# Mutational analysis of a minibinder against a Variovorax DUF1488 protein

The target is a DUF1488 domain-containing protein from an unclassified Variovorax, and the sequence used may represent one domain of it.

Target sequence: MSKVEMTGMQASPDGVQFTASTDGAQGLFLVPIDILSDLACSSMDFDDEMIESFTSHANLIAKAVAITVAENGMPAPGERVELPRSGFPNLD

Starting sequence of the 84-residue minibinder: NQISPPAVRALGTPGEKRAAIRRQRRIIREKRAYQQSLLRELLAMRASGRYDPERVEGYIRRVRINLAWLDNTEAKLDAIEAAL

In silico complex, binder last:
Amino acid sequence: MSKVEMTGMQASPDGVQFTASTDGAQGLFLVPIDILSDLACSSMDFDDEMIESFTSHANLIAKAVAITVAENGMPAPGERVELPRSGFPNLD
Amino acid sequence: NQISPPAVRALGTPGEKRAAIRRQRRIIREKRAYQQSLLRELLAMRASGRYDPERVEGYIRRVRINLAWLDNTEAKLDAIEAAL
């Protein structure tokens, strides 16, 4: 599995958006709120909770990015791609 | 203050599961009441026209997602309880 580096985590109304880099390419992604909630075992009442869920589960999020990129390629410039629930197999 | 249907499933006895479900329902009820109160306030803010509509709509979207998560999670607890 390719190494995935993740930066620029920012809370948004839809979840945590961030930049991921792999194999010399870079793209903008989103972890949706419901996935962050499942990972943290709580609703995401505040921005800080979303960031904490992201950072606490960064390894799982990186795996989901790698899966998404392998299947669909990096997001195009200006595009933000939401990580699919299928990238998190242990949640279902 | 955690809400985890999988953690409930992992408990060893029906009595432990029932106690955990009661505890988690209480947390869900409290969080739902908070989110519902916030939604009422945000809807009033939207109706007033006095606030940035893009920001207000974003907060409304997040609250609705949180309410849905709470409802879906409670449904999972209900299913565990029904199977006891």

The site on the target is acidic. It spans a helical stretch from I33 to A40, a loop from C41 to F46, helical residues D47, E49 and M50, and the loop residues P13 and D14. The starting binder meets it with its N-terminal segment and helices 2 and 3.

All structures and effects on binding described here are computational predictions, not measurements. Each variant is compared with its parent, the best design up to that point.

## Q2->M and E81->L

Binder Q2, in the N-terminal strand, rests against target C41, while E81 in helix 3 has no lasting contact with the target. The pair is computed to be unfavorable. M2 only grazes C41, and the backbone hydrogen bond between binder I3 and C41 disappears. Binder N66 gains a hydrogen bond to target D45, but K31 and Y34 lose hold of that residue, which suggests a shifted interface.

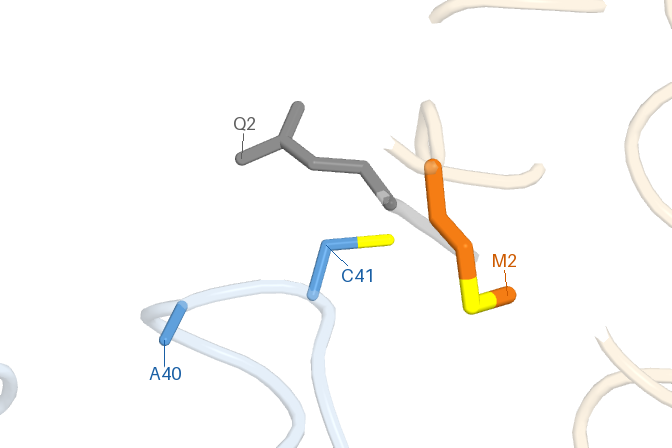
Q2->M near target A40 and C41, with the old side chain in gray, the new one in orange and target residues in blue. Each close-up shows one of several predicted models, with close polar atoms joined by dashes; a bond that most other predictions lack is treated as absent in the text.

## S4->W and G58->F

The binder's loop residue S4 touches target C41, and G58 in helix 3 just reaches target P13. Introducing both aromatic residues is computed to be unfavorable. W4 still meets C41 and F58 lies against P13, but binder R61 loses its salt bridge to target D14, and R62 leaves target M50. The added bulk may displace these arginines.

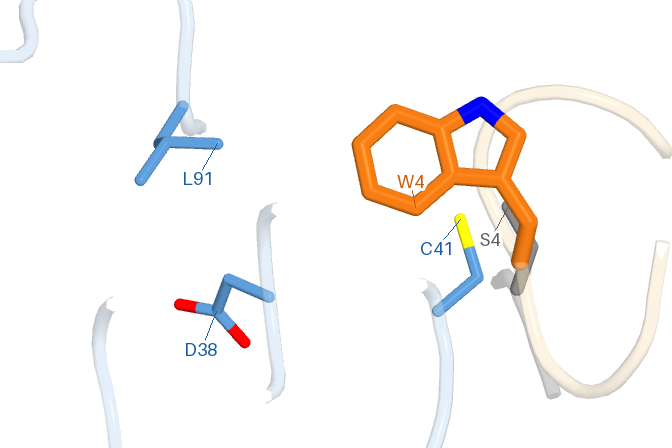
S4->W with target D38, C41 and L91.

## Q35->H and W69->R

Binder Q35 in helix 2 hydrogen-bonds to target D45. W69 in helix 3 covers target D34, S37, S42 and S43 and hydrogen-bonds to D38. This variant is computed to be strongly unfavorable, and no reliable complex is predicted. Arginine suits an acidic surface in charge, but probably cannot replace the broad, flat indole. The histidine may also contribute.

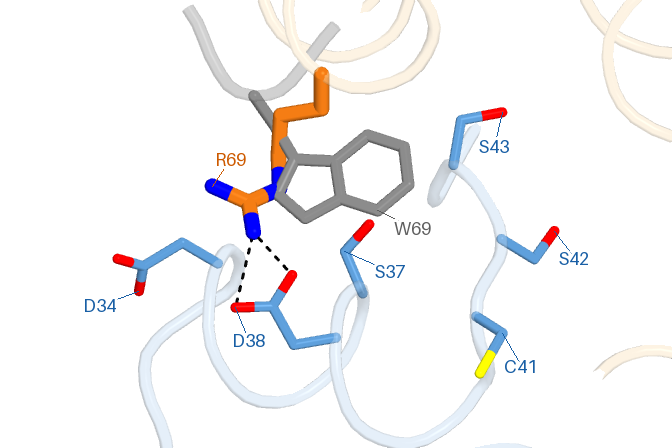
W69->R with target D34, S37, D38, C41, S42 and S43.

## Q35->N

This mutation shortens the binder's hydrogen-bond partner for target D45 by one methylene. The change is computed to be favorable, and the variant becomes the parent. N35 preserves the bond to D45, so no new contact explains the gain. A shorter amide may make the same bond at a lower cost in flexibility.

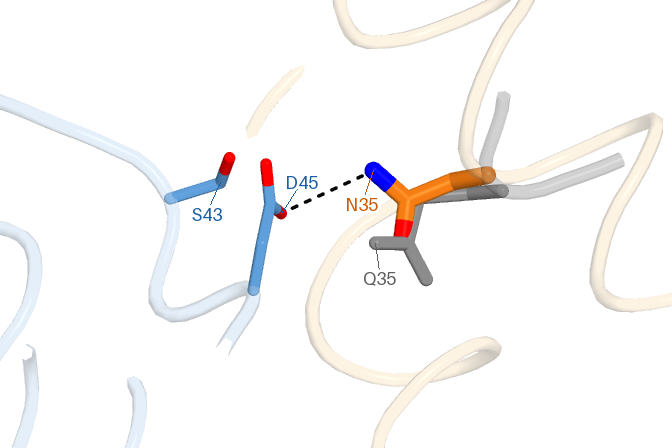
Q35->N with target S43 and D45.

## N66->Y

Binder N66 in helix 3 sits against target S43 and hydrogen-bonds to the backbone of M44. Tyrosine here is computed to be strongly unfavorable, leaving the binder without a dependable placement. A compact amide can approach the target's main chain closely, whereas the ring probably neither fits nor reproduces the bond.

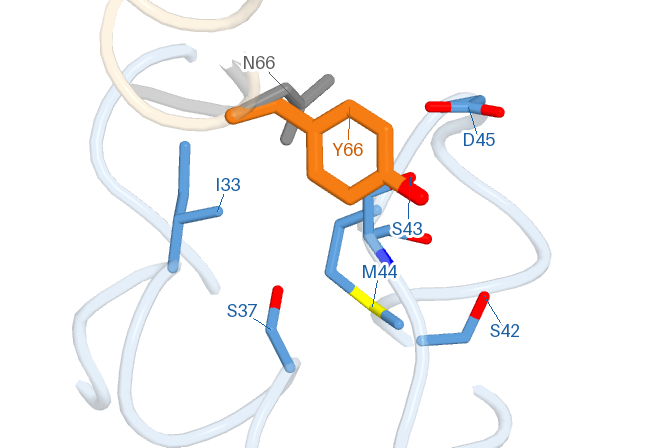
N66->Y, laid onto the earlier design's pose, with target I33, S37, S42, S43, M44 and D45.

## I3->F and Y34->W

Binder I3 forms the backbone hydrogen bond with target C41, and Y34 in helix 2 leans on target D45. Enlarging both is computed to be unfavorable. W34 reaches target F46 as well as D45, but F3 loses the backbone bond. Binder Q2 also leaves C41, and W69 leaves target D34. Loosening of the strand may outweigh the added aromatic contact.

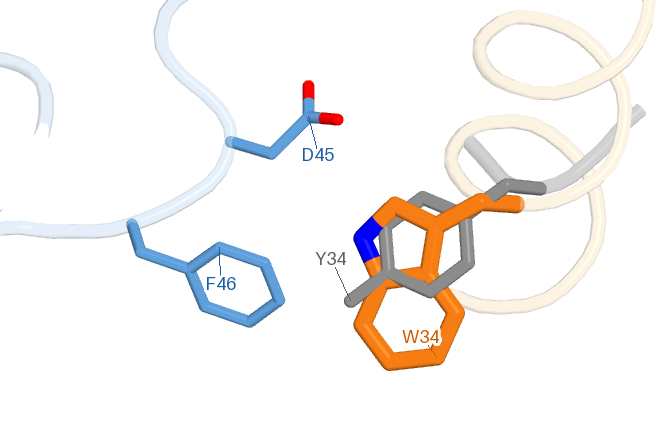
Y34->W with target D45 and F46.

## I3->E and S4->E

Both mutations affect binder residues that engage target C41, I3 through its backbone and S4 by packing. The double glutamate is computed to be highly unfavorable. Neither new residue stays in contact with the target. Binder Q2 detaches, P6 meets C41 instead, and W69 loses target D34. New links from binder K31 to target S43 and E49 do not compensate. Repulsion from the acidic site is a plausible cause.

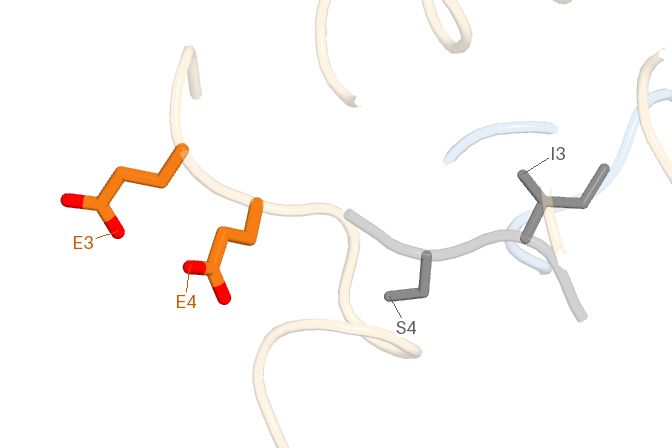
I3->E and S4->E, with the old binder laid onto the new pose and no target residue close enough to be drawn.

## K31->L and W69->R

In the parent, binder K31 in helix 2 hydrogen-bonds to target S42 and forms a salt bridge with D45. W69 spans target D34, S37 and C41 to S43 and bonds to D38. Replacing both is computed to be strongly unfavorable, with no credible bound arrangement. Leucine cannot make the lysine's polar interactions, and the indole is again absent, so either loss could be responsible.

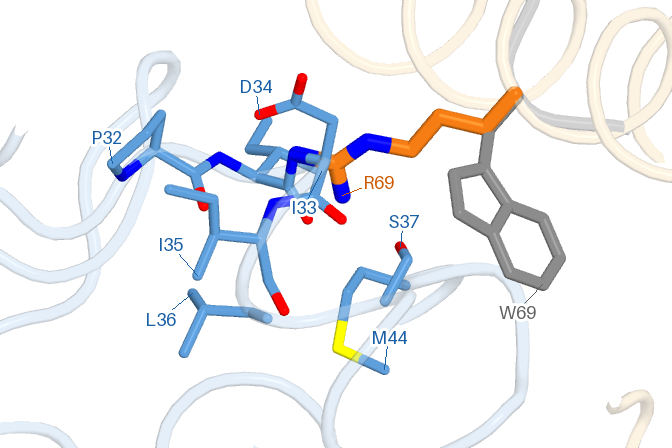
W69->R, laid onto the earlier design's pose, with target P32 to S37 and M44.

## I3->Q and I65->V

Binder I3 provides the backbone link to target C41, and I65 in helix 3 contacts the hydrophobic target residue I33. The combination is computed to be unfavorable. V65 retains I33, but binder residues 2 to 4 all release C41, and W69 leaves target D34, although K31 gains a bond to target S43. The side chain at position 3 may help position the strand for its backbone bond.

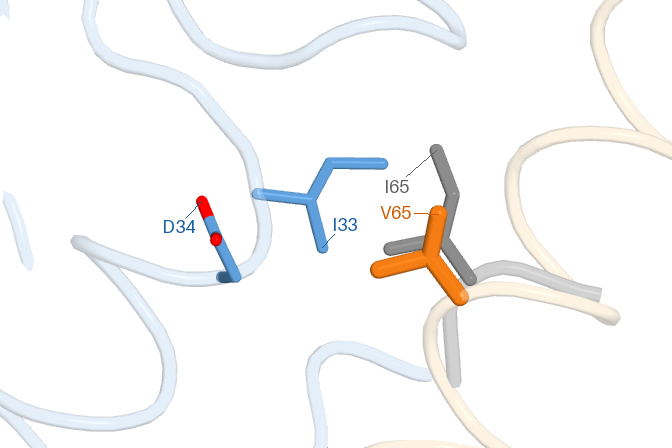
I65->V with target I33 and D34.

## I3->A and N35->T

These mutations alter the binder's hydrogen-bond partners for target C41 and D45, respectively. Their joint effect is computed to be strongly unfavorable. A3 disengages along with Q2, T35 only brushes D45, and W69 loses target D34. Binder K31 switches from target S42 to S43, and R62 finds the backbone of target S12. Threonine may reach D45 poorly, compounding the loss at the strand.

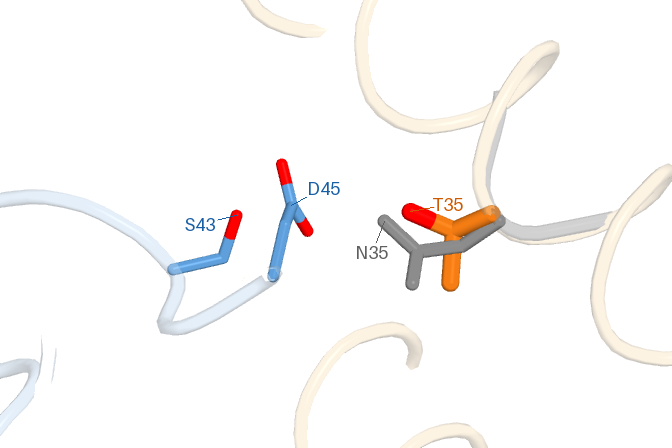
N35->T with target S43 and D45.

## R61->Q and N66->G

Binder R61 in helix 3 forms a salt bridge with target D14, while N66 contacts target S43 and the M44 backbone. This pair is computed to be unfavorable. Q61 makes only marginal contact with P13 and D14, as does G66 with S43. Glutamine lacks the charge and glycine the amide, which likely accounts for the decline, though their shares cannot be separated.

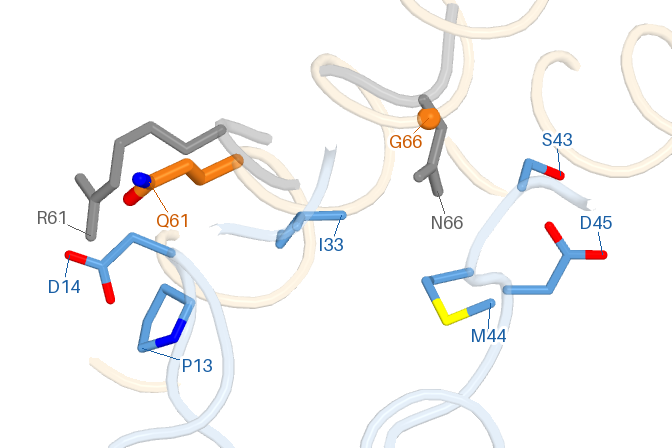
N66->G and R61->Q with target P13, D14, I33, S43, M44 and D45.

## S4->R and N35->Y

Binder S4 lies beside target C41, and N35 hydrogen-bonds to target D45. The larger replacements are computed to be unfavorable. R4 keeps C41, Y35 contacts and hydrogen-bonds to target S43 and D45, and binder R62 gains bonds to the M44 and D45 backbone. However, binder K31 loses S42 and D45, Y34 loses D45, and K76 approaches the like-charged target R85. The tyrosine may crowd out its helix 2 neighbors.

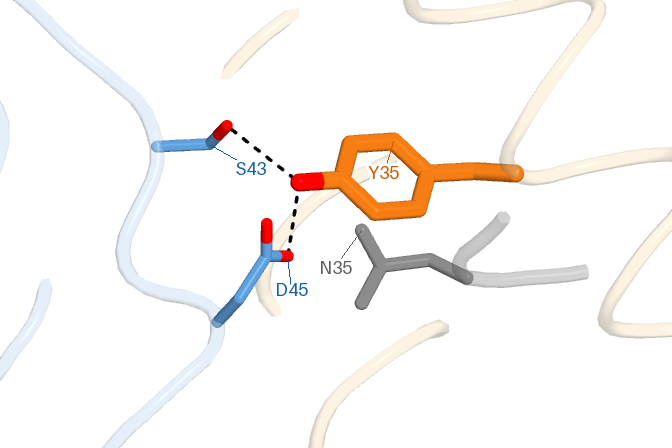
N35->Y with target S43 and D45.

## Q2->A and Y34->R

Binder Q2 touches target C41, and the ring of Y34 rests on target D45. Together the mutations are computed to be unfavorable. A2 still meets C41, and R34 forms a salt bridge with D45. Yet binder I3 and S4 release C41, and W69 leaves target D34. As in the Q2->M variant, the strand's backbone bond is lost, and the added ion pair appears insufficient to offset this.

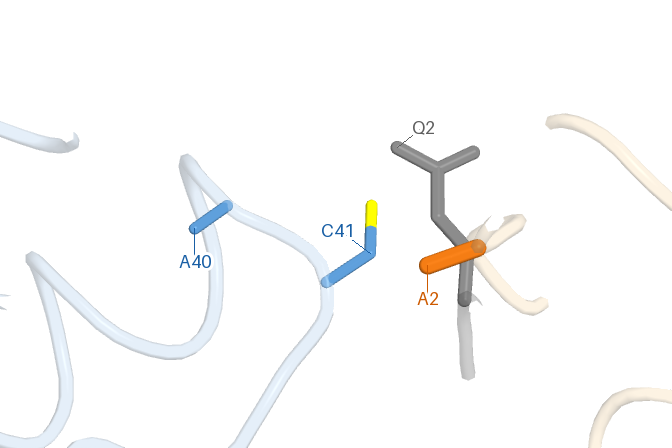
Q2->A with target A40 and C41.

## S4->I and K31->N

Binder S4 contacts target C41, while K31 bonds to target S42 and D45. This variant is computed to be highly unfavorable, and its docking is uncertain. Asparagine lacks lysine's reach and charge. Since the variants with tryptophan or arginine at position 4 still dock, loss of K31 is the likelier cause, though it is not tested alone.

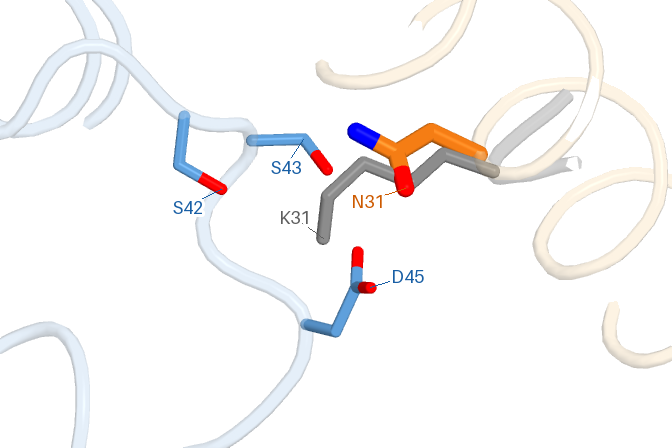
K31->N, laid onto the earlier design's pose, with target S42, S43 and D45.

## R62->Y

Binder R62 in helix 3 lies along target I33, F46 and M50 and forms a salt bridge with D47. Tyrosine is computed to be unfavorable here. Y62 contacts I33, M44 and M50 and bonds to the M44 backbone, but gives up F46 and D47, while binder W69 leaves target D34. Arginine probably fits better because it combines a nonpolar stem with a charged tip.

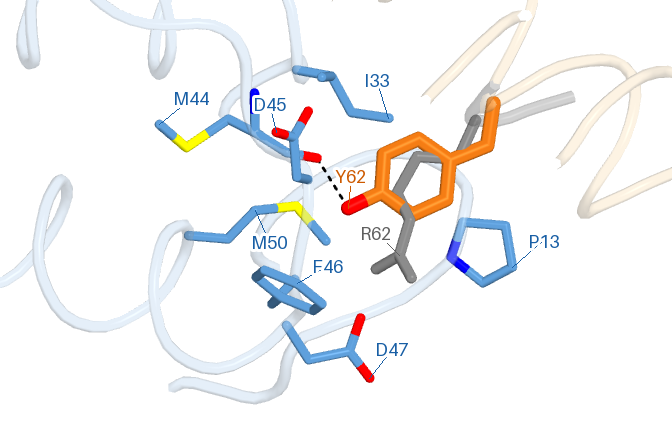
R62->Y with target P13, I33, M44, D45, F46, D47 and M50.

## R61->W and W69->L

Binder R61 pairs with target D14, and W69 bridges the target's helix and adjoining loop, bonding to D38. The substitutions are computed to be strongly unfavorable, and no trustworthy complex emerges. Leucine offers less surface than tryptophan and no hydrogen-bond donor, while W61 cannot form a salt bridge. The result resembles those of the W69->R variants, although each also carries a second mutation.

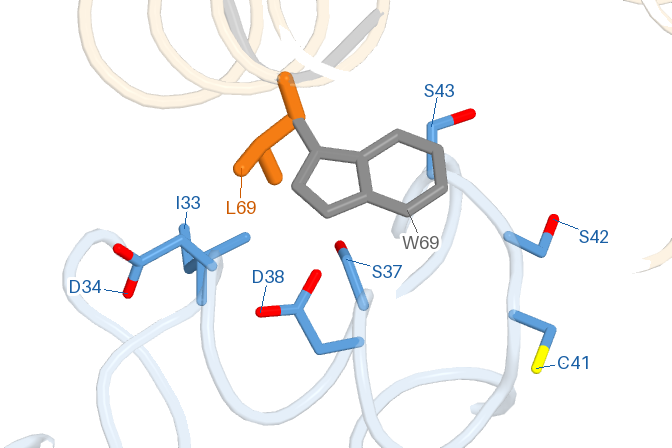
W69->L, laid onto the earlier design's pose, with target I33, D34, S37, D38, C41, S42 and S43.

## L38->V and I65->F

Binder L38 in helix 2 has no persistent target contact, whereas I65 meets target I33. The pair is computed to be favorable, and both mutations enter the parent. V38 remains off the interface, while F65 covers target I33 and D34, taking over the latter from binder W69. Binder K31 adds a bond to target S43, and R62 reaches target P13. The broader ring plausibly improves packing, but an indirect effect of V38 cannot be excluded.

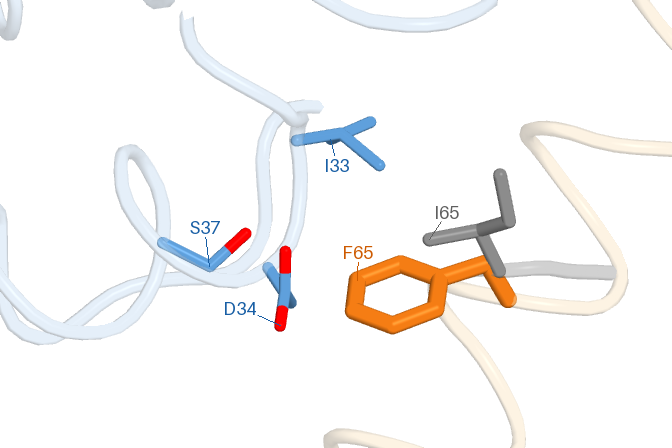
I65->F with target I33, D34 and S37.

## R55->T and V63->A

Binder R55 and V63 both lie in helix 3, and neither makes sustained contact with the target. This variant is computed to be favorable and replaces the parent. The new residues also stay off the interface, but binder K31 gains a salt bridge with target E49. A small adjustment of the helices is possible, though the contacts do not reveal how either mutation acts.

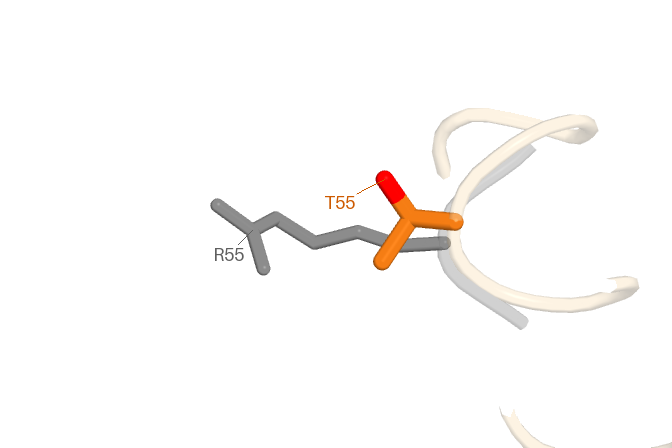
R55->T, with no target residue close enough to be drawn.

## F65->G and L70->K

Binder F65 covers target I33 and D34, and L70 in helix 3 rests against target S43. Changing both is computed to be strongly unfavorable. K70 bonds to S43 and pairs with target D45, and binder Q2 engages target S42. However, G65 loses contact with the target, I3 loses its bond to C41, and K31 releases S42 and S43. Removing the ring likely leaves a gap, and K70 may compete with K31.

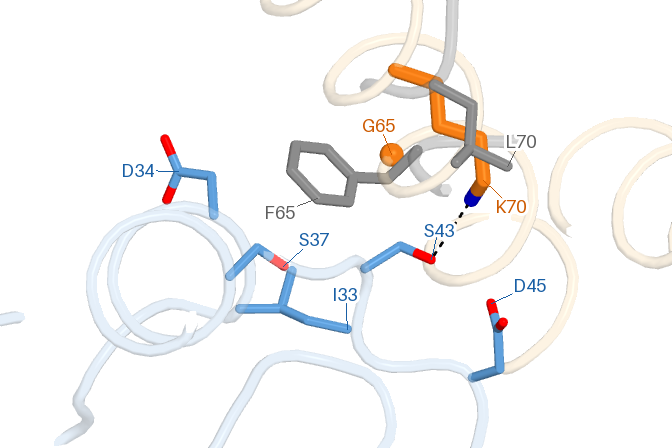
L70->K and F65->G with target I33, D34, S37, S43 and D45.

## Final design

The best design overall carries Q35->N, L38->V, R55->T, V63->A and I65->F. It is computed to be far more favorable than the starting binder, and its interface is predicted with confidence.

Final sequence: NQISPPAVRALGTPGEKRAAIRRQRRIIREKRAYNQSVLRELLAMRASGRYDPETVEGYIRRARFNLAWLDNTEAKLDAIEAAL

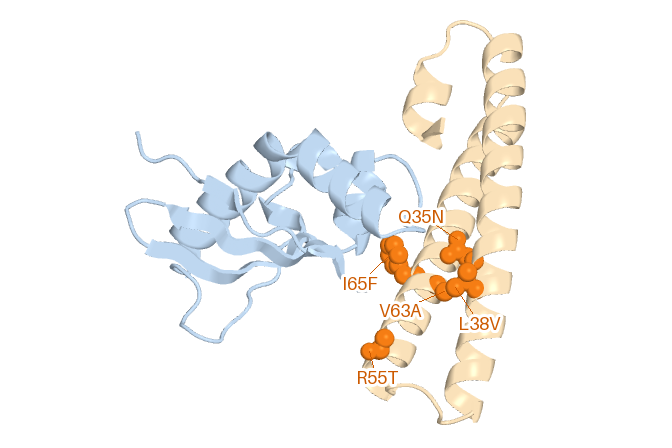
The whole final complex, with the target in pale blue, the binder in pale orange and side chains that differ from the start as orange spheres.

## What the predictions favor at this site

Along the target's helix, the predictions favor aromatic side chains: binder F65 over target I33 and D34, and W69 across S37 and C41 to S43, with a hydrogen bond to D38. Around the target's loop, they favor compact amides, with binder N35 bonding to D45 and N66 to the M44 backbone. Binder Y34 and L70 add packing against target D45 and F46, and S43, respectively.

Long, positively charged side chains suit the surrounding acids. Binder K31 pairs with target D45 and E49 while bonding to S42 and S43, R61 pairs with D14, and R62 pairs with D47 while lying against P13 and I33. At the N-terminus, the predictions favor keeping Q2, I3 and S4, with the backbone of I3 bonded to target C41.

The predictions argue against acidic residues at binder positions 3 and 4, tyrosine at 62 or 66, smaller residues at 65, and replacement of K31 or W69, although much of this evidence comes from paired mutations. An added salt bridge or aromatic contact is generally not predicted to help when established interactions are lost with it.